A lone tryptophan near the C terminus marks one edge of the binding site on CML18, a probable calcium-binding protein from Arabidopsis thaliana. Much of the remaining site is helical, with methionines, leucines and other nonpolar residues bordered by charged ones.

Target sequence: MSCDGGKPAPAKLGDEQLAELREIFRSFDQNKDGSLTELELGSLLRSLGLKPSQDQLDTLIQKADRNNNGLVEFSEFVALVEPDLVKCPYTDDQLKAIFRMFDRDGNGYITAAELAHSMAKLGHALTAEELTGMIKEADRDGDGCIDFQEFVQAITSAAFDNAWG

The starting design is a 65-residue minibinder with three helices: SLKKIYLNFFKKKPGFTEKSEKEFLKMAENAKDFVAEFLDDGDDEELADLVAVAGFAFYFLFFLK

Predicted complex (target, then binder):
């Protein structure tokens, strides 16, 4: 079944990812009634790296709160966050900024030397074998460099491939 | 922060160990200096977190597959 917008990938979580979300949800559900308060929801979203404003939290609660009691059940929580959690959390501007940090000469490609330099700046000096392997995993067209699209696919695939579906 | 969300998801992947967590946290700390150098002594904690995640994603692709 094709997705409802011509999206290139499904935006649904698998069984393992749902189980992980349930465990995270339960860790914030202090009274174990299967629902989160607004405060618990806010804390959960921040632990997931989202930055909801108070207005955004109120809107999410109102959309999810079918009993008008200010509580969010697990199924409602999943429905609210699944689109945000299965998409890349990076904006286009952030992706371009990160790419420019790795592409030191600004030619639109990250060379092996540039990747090695960037990883060393992050505290992980690569051997030649490690570097060649990383380039090989990211470089789909085999040109020995990583362009912007390959860079984006490498970082999003590693972060989301098994966790989000 | 973004580093916490990514750490939680990486911790669930096969092959993630205590060493992997230490490596991620080291990258997160070093990314602050990397971003500061890039931004001409500016700071941007969100960008630093994202750079650390990007670096760890390359590490994870190769070392933890």
């Amino acid at each position: 079944m094709s997705c409802d917008g011509g999206k290139p990938a499904p935006a649904k979580l698998g069984d393992e990812q749902l189980a992980e979300l349930r465990e995270i949800f339960r860790s914030f559900d202090q009274n174990k009634d299967g629902s989160l308060t607004e405060l618990e929801l806010g804390s959960l979203l921040r632990s997931l790296g989202l930055k909801p404003s108070q207005d955004q939290l109120d809107t999410l609660i109102q959309k999810a709160d079918r009993n008008n009691n200010g509580l969010v059940e697990f199924s409602e929580f999943v429905a609210l966050v699944e689109p945000d959690l299965v998409k890349c959390p990076y904006t286009d501007d952030q992706l371009k900024a990160i790419f420019r940090m790795f592409d030191r000469d600004g030619n639109g490609y990250i060379t092996a030397a540039e990747l090695a330099h960037s990883m060393a700046k992050l505290g992980h000096a690569l051997t030649a074998e490690e570097l060649t392997g990383m380039i090989k995993e990211a470089d789909r067209d085999g040109d020995g460099c990583i362009d912007f699209q390959e860079f984006v696919q490498a970082i999003t695939s590693a972060a989301f491939d098994n966790a989000w579906g | 922060s973004l580093k916490k969300i990514y750490l939680n998801f990486f911790k669930k992947k096969p092959g993630f160990t205590e060493k992997s967590e230490k490596e991620f946290l080291k990258m997160a700390e070093n990314a602050k200096d990397f971003v500061a150098e890039f931004l001409d002594d500016g700071d941007d904690e969100e960008l630093a977190d994202l750079v650390a995640v990007a670096g760890f994603a390359f590490y994870f692709l190769f070392f933890l597959k």

All structures and outcomes here are computed predictions, and none has been measured experimentally.

## Variant 1: E23L and L61R

E23L replaces a glutamate in the binder's second helix that hydrogen bonds to target H124, while L61R replaces a third-helix leucine resting against target A158. The pair comes out slightly ahead of the start in the prediction, and both edits are carried forward.

L23 now leans on target H124. R61 keeps the A158 contact, reaches target A154 and forms a salt bridge with target E137. Arginine's long stem and charged tip plausibly suit this mixed surface, but neither edit can be credited alone.

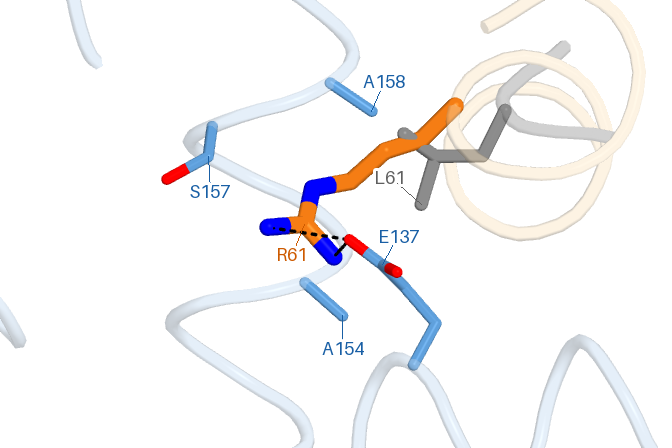
L61R beside target E137, A154, S157 and A158, with the old side chain gray, the new one orange and target residues blue. These views use one predicted model apiece and draw its polar contacts as dashes; the text goes by what most predictions agree on, which may be fewer bonds.

## Variant 2: F62I

Near the end of the third helix, F62I removes a ring that lies across target E130, G133 and M134. The edit is predicted to strengthen binding and joins the best design so far.

Isoleucine touches the same residues, while binder R61 trades its salt bridge for a hydrogen bond to the backbone of target E137. These contacts do not clearly explain the gain, though a compact side chain may sit more easily against this target helix.

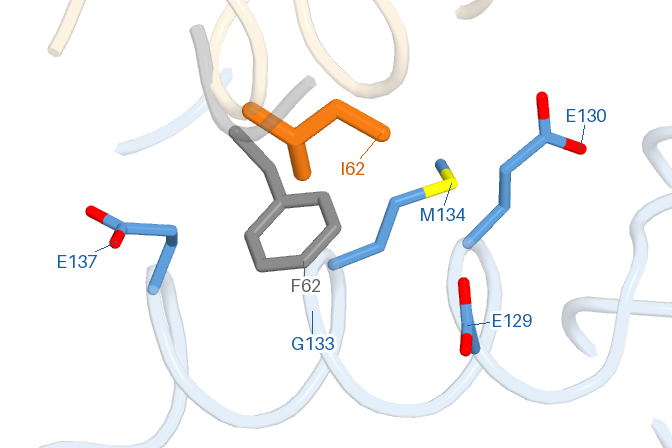
F62I with target E130, G133, M134 and E137.

## Variant 3: F34S

F34S puts serine in place of a second-helix phenylalanine nestled among target M101, S118, K121 and L122. This variant falls behind in the prediction, so F34 stays.

Serine only grazes M101 and K121 and no longer reaches the others. It is probably too small and polar to cover the largely nonpolar patch that the ring occupies.

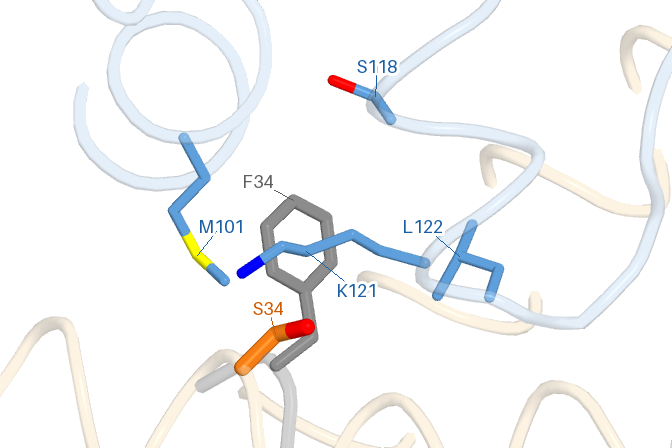
F34S among target M101, S118, K121 and L122.

## Variant 4: G55L

G55L adds a side chain midway along the third helix, where glycine makes only faint contact with target F102, M119 and L122. Predicted binding is essentially unchanged, and the edit is not kept.

Leucine engages those residues and target S118, but the binder shifts, and its F58 loses touch with target L115 and A138. The benefit of filling the space may be offset by disturbing the neighbors.

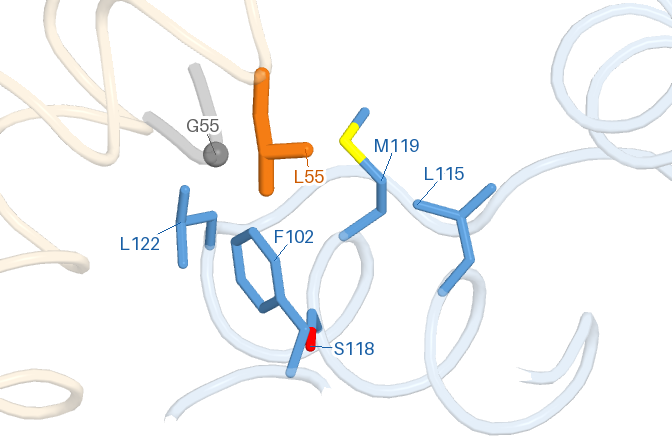
G55L with target F102, S118, M119 and L122.

## Variant 5: N8W

In the first helix, N8W replaces an asparagine that has no consistent contact with the target. The change is predicted to stabilize the complex slightly and is carried forward.

Tryptophan lies against target Q17 and E20 and hydrogen bonds to E20. Its large ring, which carries a hydrogen bond donor, likely helps by extending the interface to a helix that asparagine cannot reliably reach.

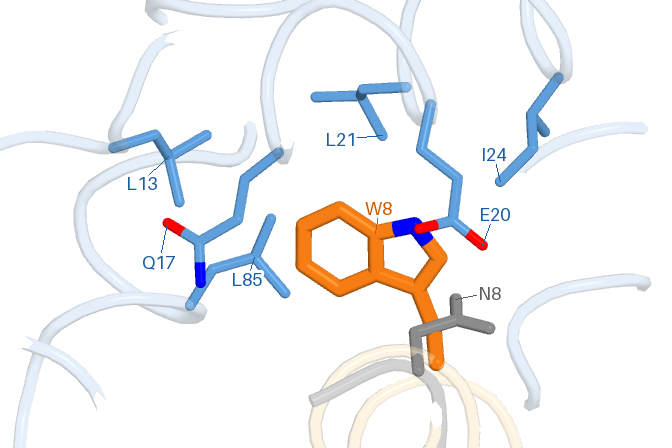
N8W near target Q17, E20, L21 and L85, with the old binder laid onto the new pose.

## Variant 6: K13M and F58L

K13M changes a loop lysine that hydrogen bonds to the backbone of target A158 and touches A159. F58L shrinks a third-helix residue surrounded by target L115, M134, A138, I146, F151, A154 and I155. Together they come out level with the best design so far in the prediction, and neither is adopted.

M13 gives up the hydrogen bond and meets target F160, while L58 retains only target F151 and I155. New hydrogen bonds from binder S1 to target R46 and S47 might compensate, but the effects of the two edits cannot be separated.

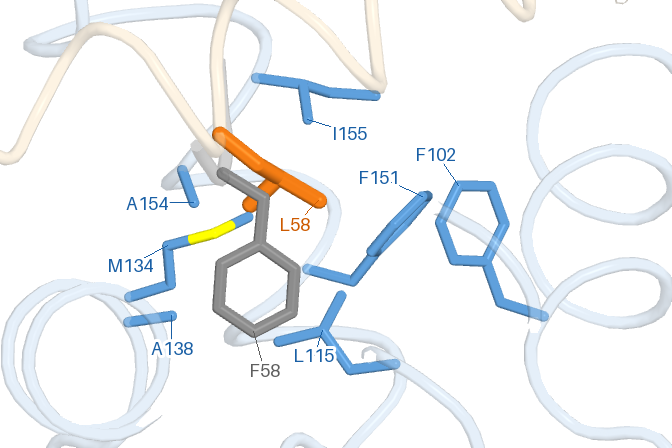
F58L among target L115, M134, A138, F151, A154 and I155.

## Variant 7: L50I

Binder L50, in the third helix, sits against target Y90 and Q94, and L50I moves its branch point nearer the backbone. The swap is predicted to weaken binding, so leucine remains.

Isoleucine touches target P89 and Y90 but loses Q94. Further along the helix, contacts with target I155, L115 and M119 also disappear, suggesting that the altered shape changes how the whole helix sits.

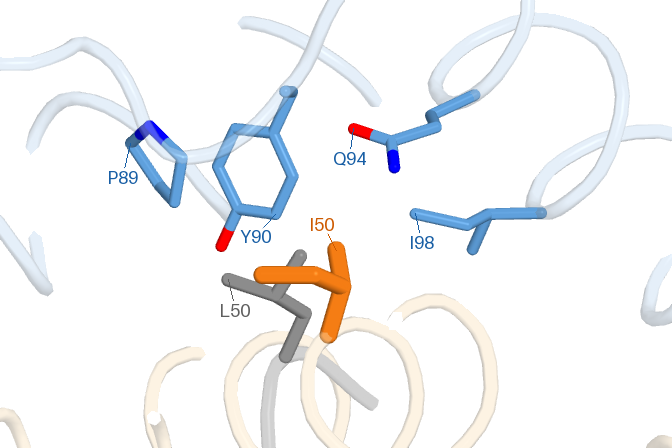
L50I beside target P89, Y90, Q94 and I98.

## Variant 8: L23H and G55R

L23H replaces the second-helix leucine lying against target H124, and G55R replaces the third-helix glycine that skims target F102, M119 and L122. The variant comes out far behind in the prediction, and both edits are dropped.

The binder cannot be placed reliably, so there are no new contacts to interpret. Forcing a large, charged arginine into a nonpolar space is a plausible cause, although the histidine may contribute.

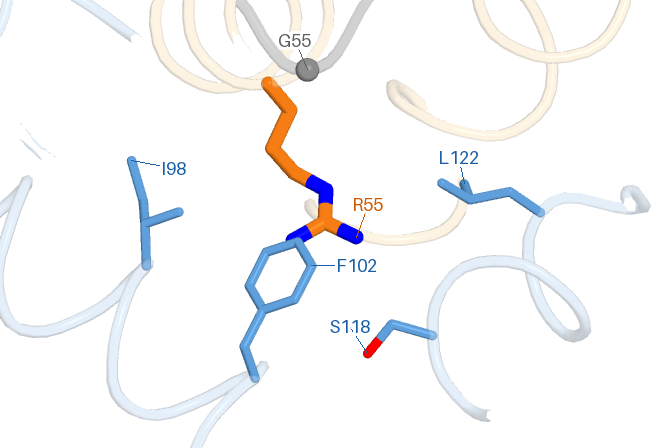
G55R near target I98, F102, S118 and L122, with the old binder laid onto the new pose.

## Variant 9: I62Y

I62Y returns an aromatic ring to the third-helix position facing target E130, G133 and M134. It is predicted to destabilize the complex, and isoleucine is retained.

Tyrosine has the same partners, but nearby binder F58 and Y59 lose target L115 and M119, respectively. Since isoleucine also fares better than phenylalanine, ring bulk seems a likelier problem than the hydroxyl alone.

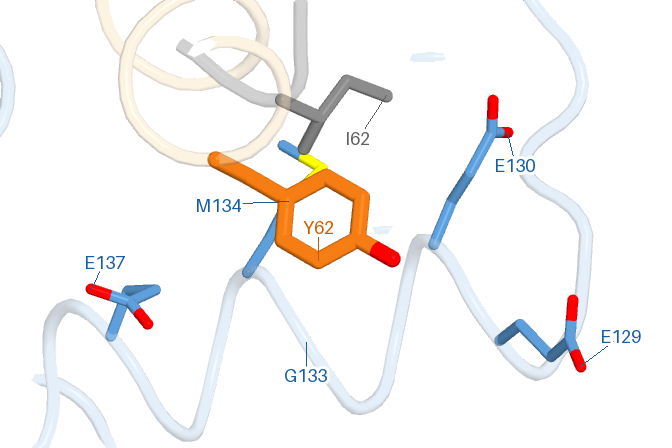
I62Y with target E130, G133, M134 and E137.

## Variant 10: Y59N

Y59N shortens a third-helix residue that spans target M119, H124, L126, E130 and M134 and hydrogen bonds to E130. The prediction puts this variant behind the best design so far, which keeps its tyrosine.

Asparagine hydrogen bonds to target H124 and still touches M134. That apparently cannot replace a ring that covers nonpolar surface while delivering a hydroxyl to the glutamate.

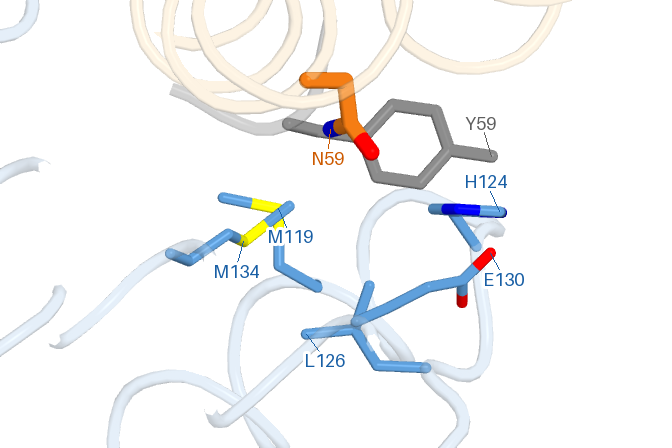
Y59N among target M119, H124, L126, E130 and M134.

## Variant 11: I5V

I5V trims a carbon from a first-helix residue in contact with target L48 and L85. It makes no appreciable difference to predicted binding and is left out.

Valine meets target D84 instead, and binder K4 and Y6 gain hydrogen bonds to target Q56 and D84, respectively. This end of the binder seems able to find alternative contacts of similar value.

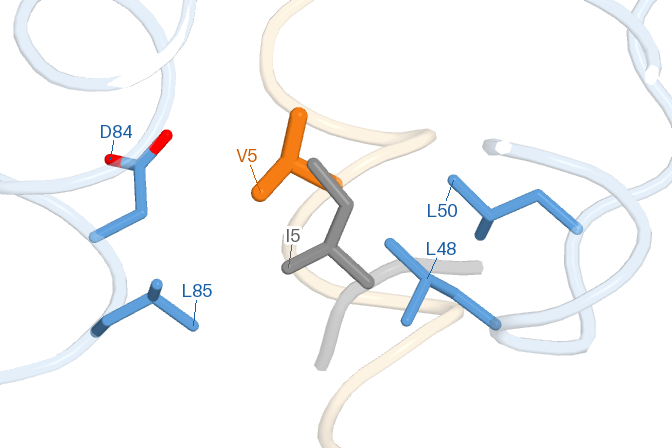
I5V near target L48, L50, D84 and L85.

## Variant 12: F9Q

F9Q substitutes a polar amide for a first-helix ring that touches target A159, F160, A163 and W164. The prediction is roughly a tie, so the best design so far is unchanged.

Glutamine keeps only F160, while binder F10 picks up target W164. The ring at position 9 thus appears dispensable, perhaps because its neighbor partly covers for it.

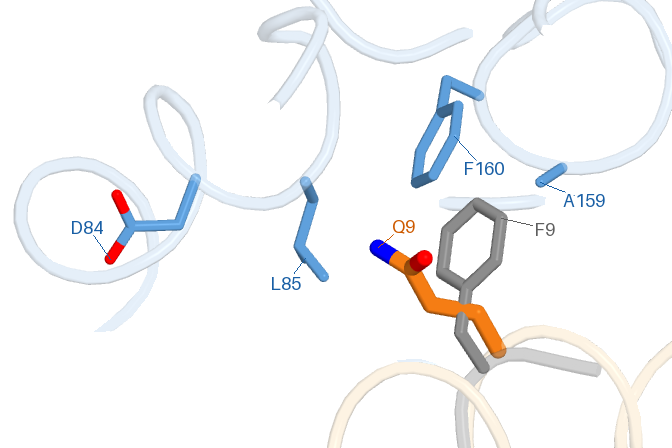
F9Q near target D84, L85, A159 and F160, with the old binder laid onto the new pose.

## Variant 13: F9R

F9R replaces the same phenylalanine, still against target A159, F160, A163 and W164, with arginine. A slight strengthening of binding is predicted, and the edit is kept.

R9 hydrogen bonds to the backbones of target L85 and A159, and binder K13 gains a hydrogen bond to the backbone of target D161. Arginine's reach and multiple donors probably let it bridge two target segments in a way glutamine does not.

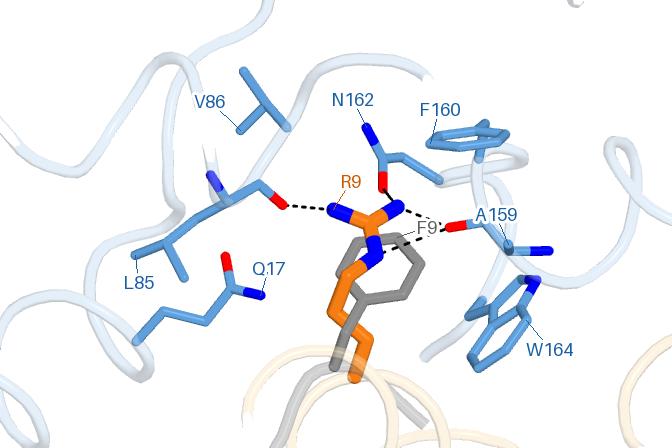
F9R with target L85, V86, A159, F160 and W164.

## Variant 14: K12Q

K12Q removes the charge from a first-helix residue that forms a salt bridge with target E20. The modelled complex is about as stable as before, and lysine stays.

Glutamine only brushes E20. The salt bridge may contribute little, as is common where water competes for charges, or new contacts near the binder's N terminus may balance its loss.

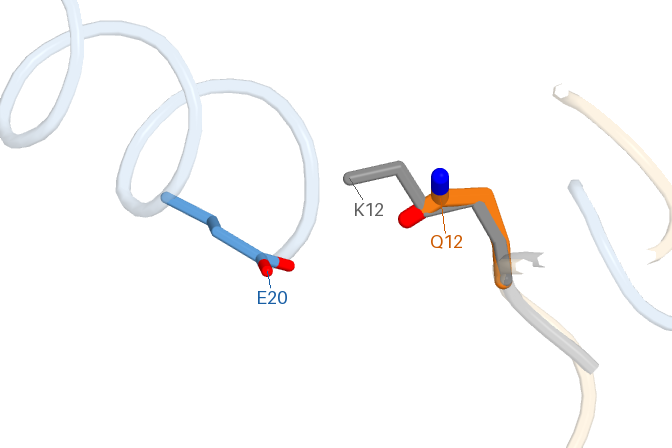
K12Q beside target E20, with the old binder laid onto the new pose.

## The final design and what the target wants

The best design overall is variant 13, which carries N8W, F9R, E23L, L61R and F62I: SLKKIYLWRFKKKPGFTEKSEKLFLKMAENAKDFVAEFLDDGDDEELADLVAVAGFAFYFRIFLK

It comes out far ahead of the start in the prediction, with moderate confidence in the modelled interface.

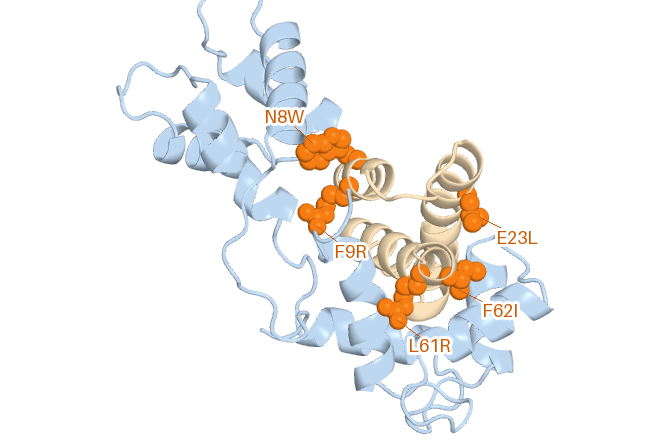
The whole final complex, with the target pale blue, the binder pale orange and side chains that differ from the start as orange spheres.

The predictions favor a nonpolar core on the binder's second and third helices. F34 covers target M101 and L122, Y59 spans target M119 and M134 while bonding to E130, and L50 rests against target Y90 and Q94. Binder position 62 does best with isoleucine among the residues tried. F58 fills a broad pocket, although leucine is tolerated there alongside K13M.

Around that core, smaller predicted gains come from tryptophan at binder position 8, a backbone-bonding arginine at 9, and L23 together with R61. Positions 5 and 12 tolerate the modest changes tried.

The predictions argue against small polar residues at binder positions 34 and 59, isoleucine at 50 and aromatic rings at 62. Glycine suffices at 55, where leucine brings no gain and arginine, tried only with L23H, is best avoided.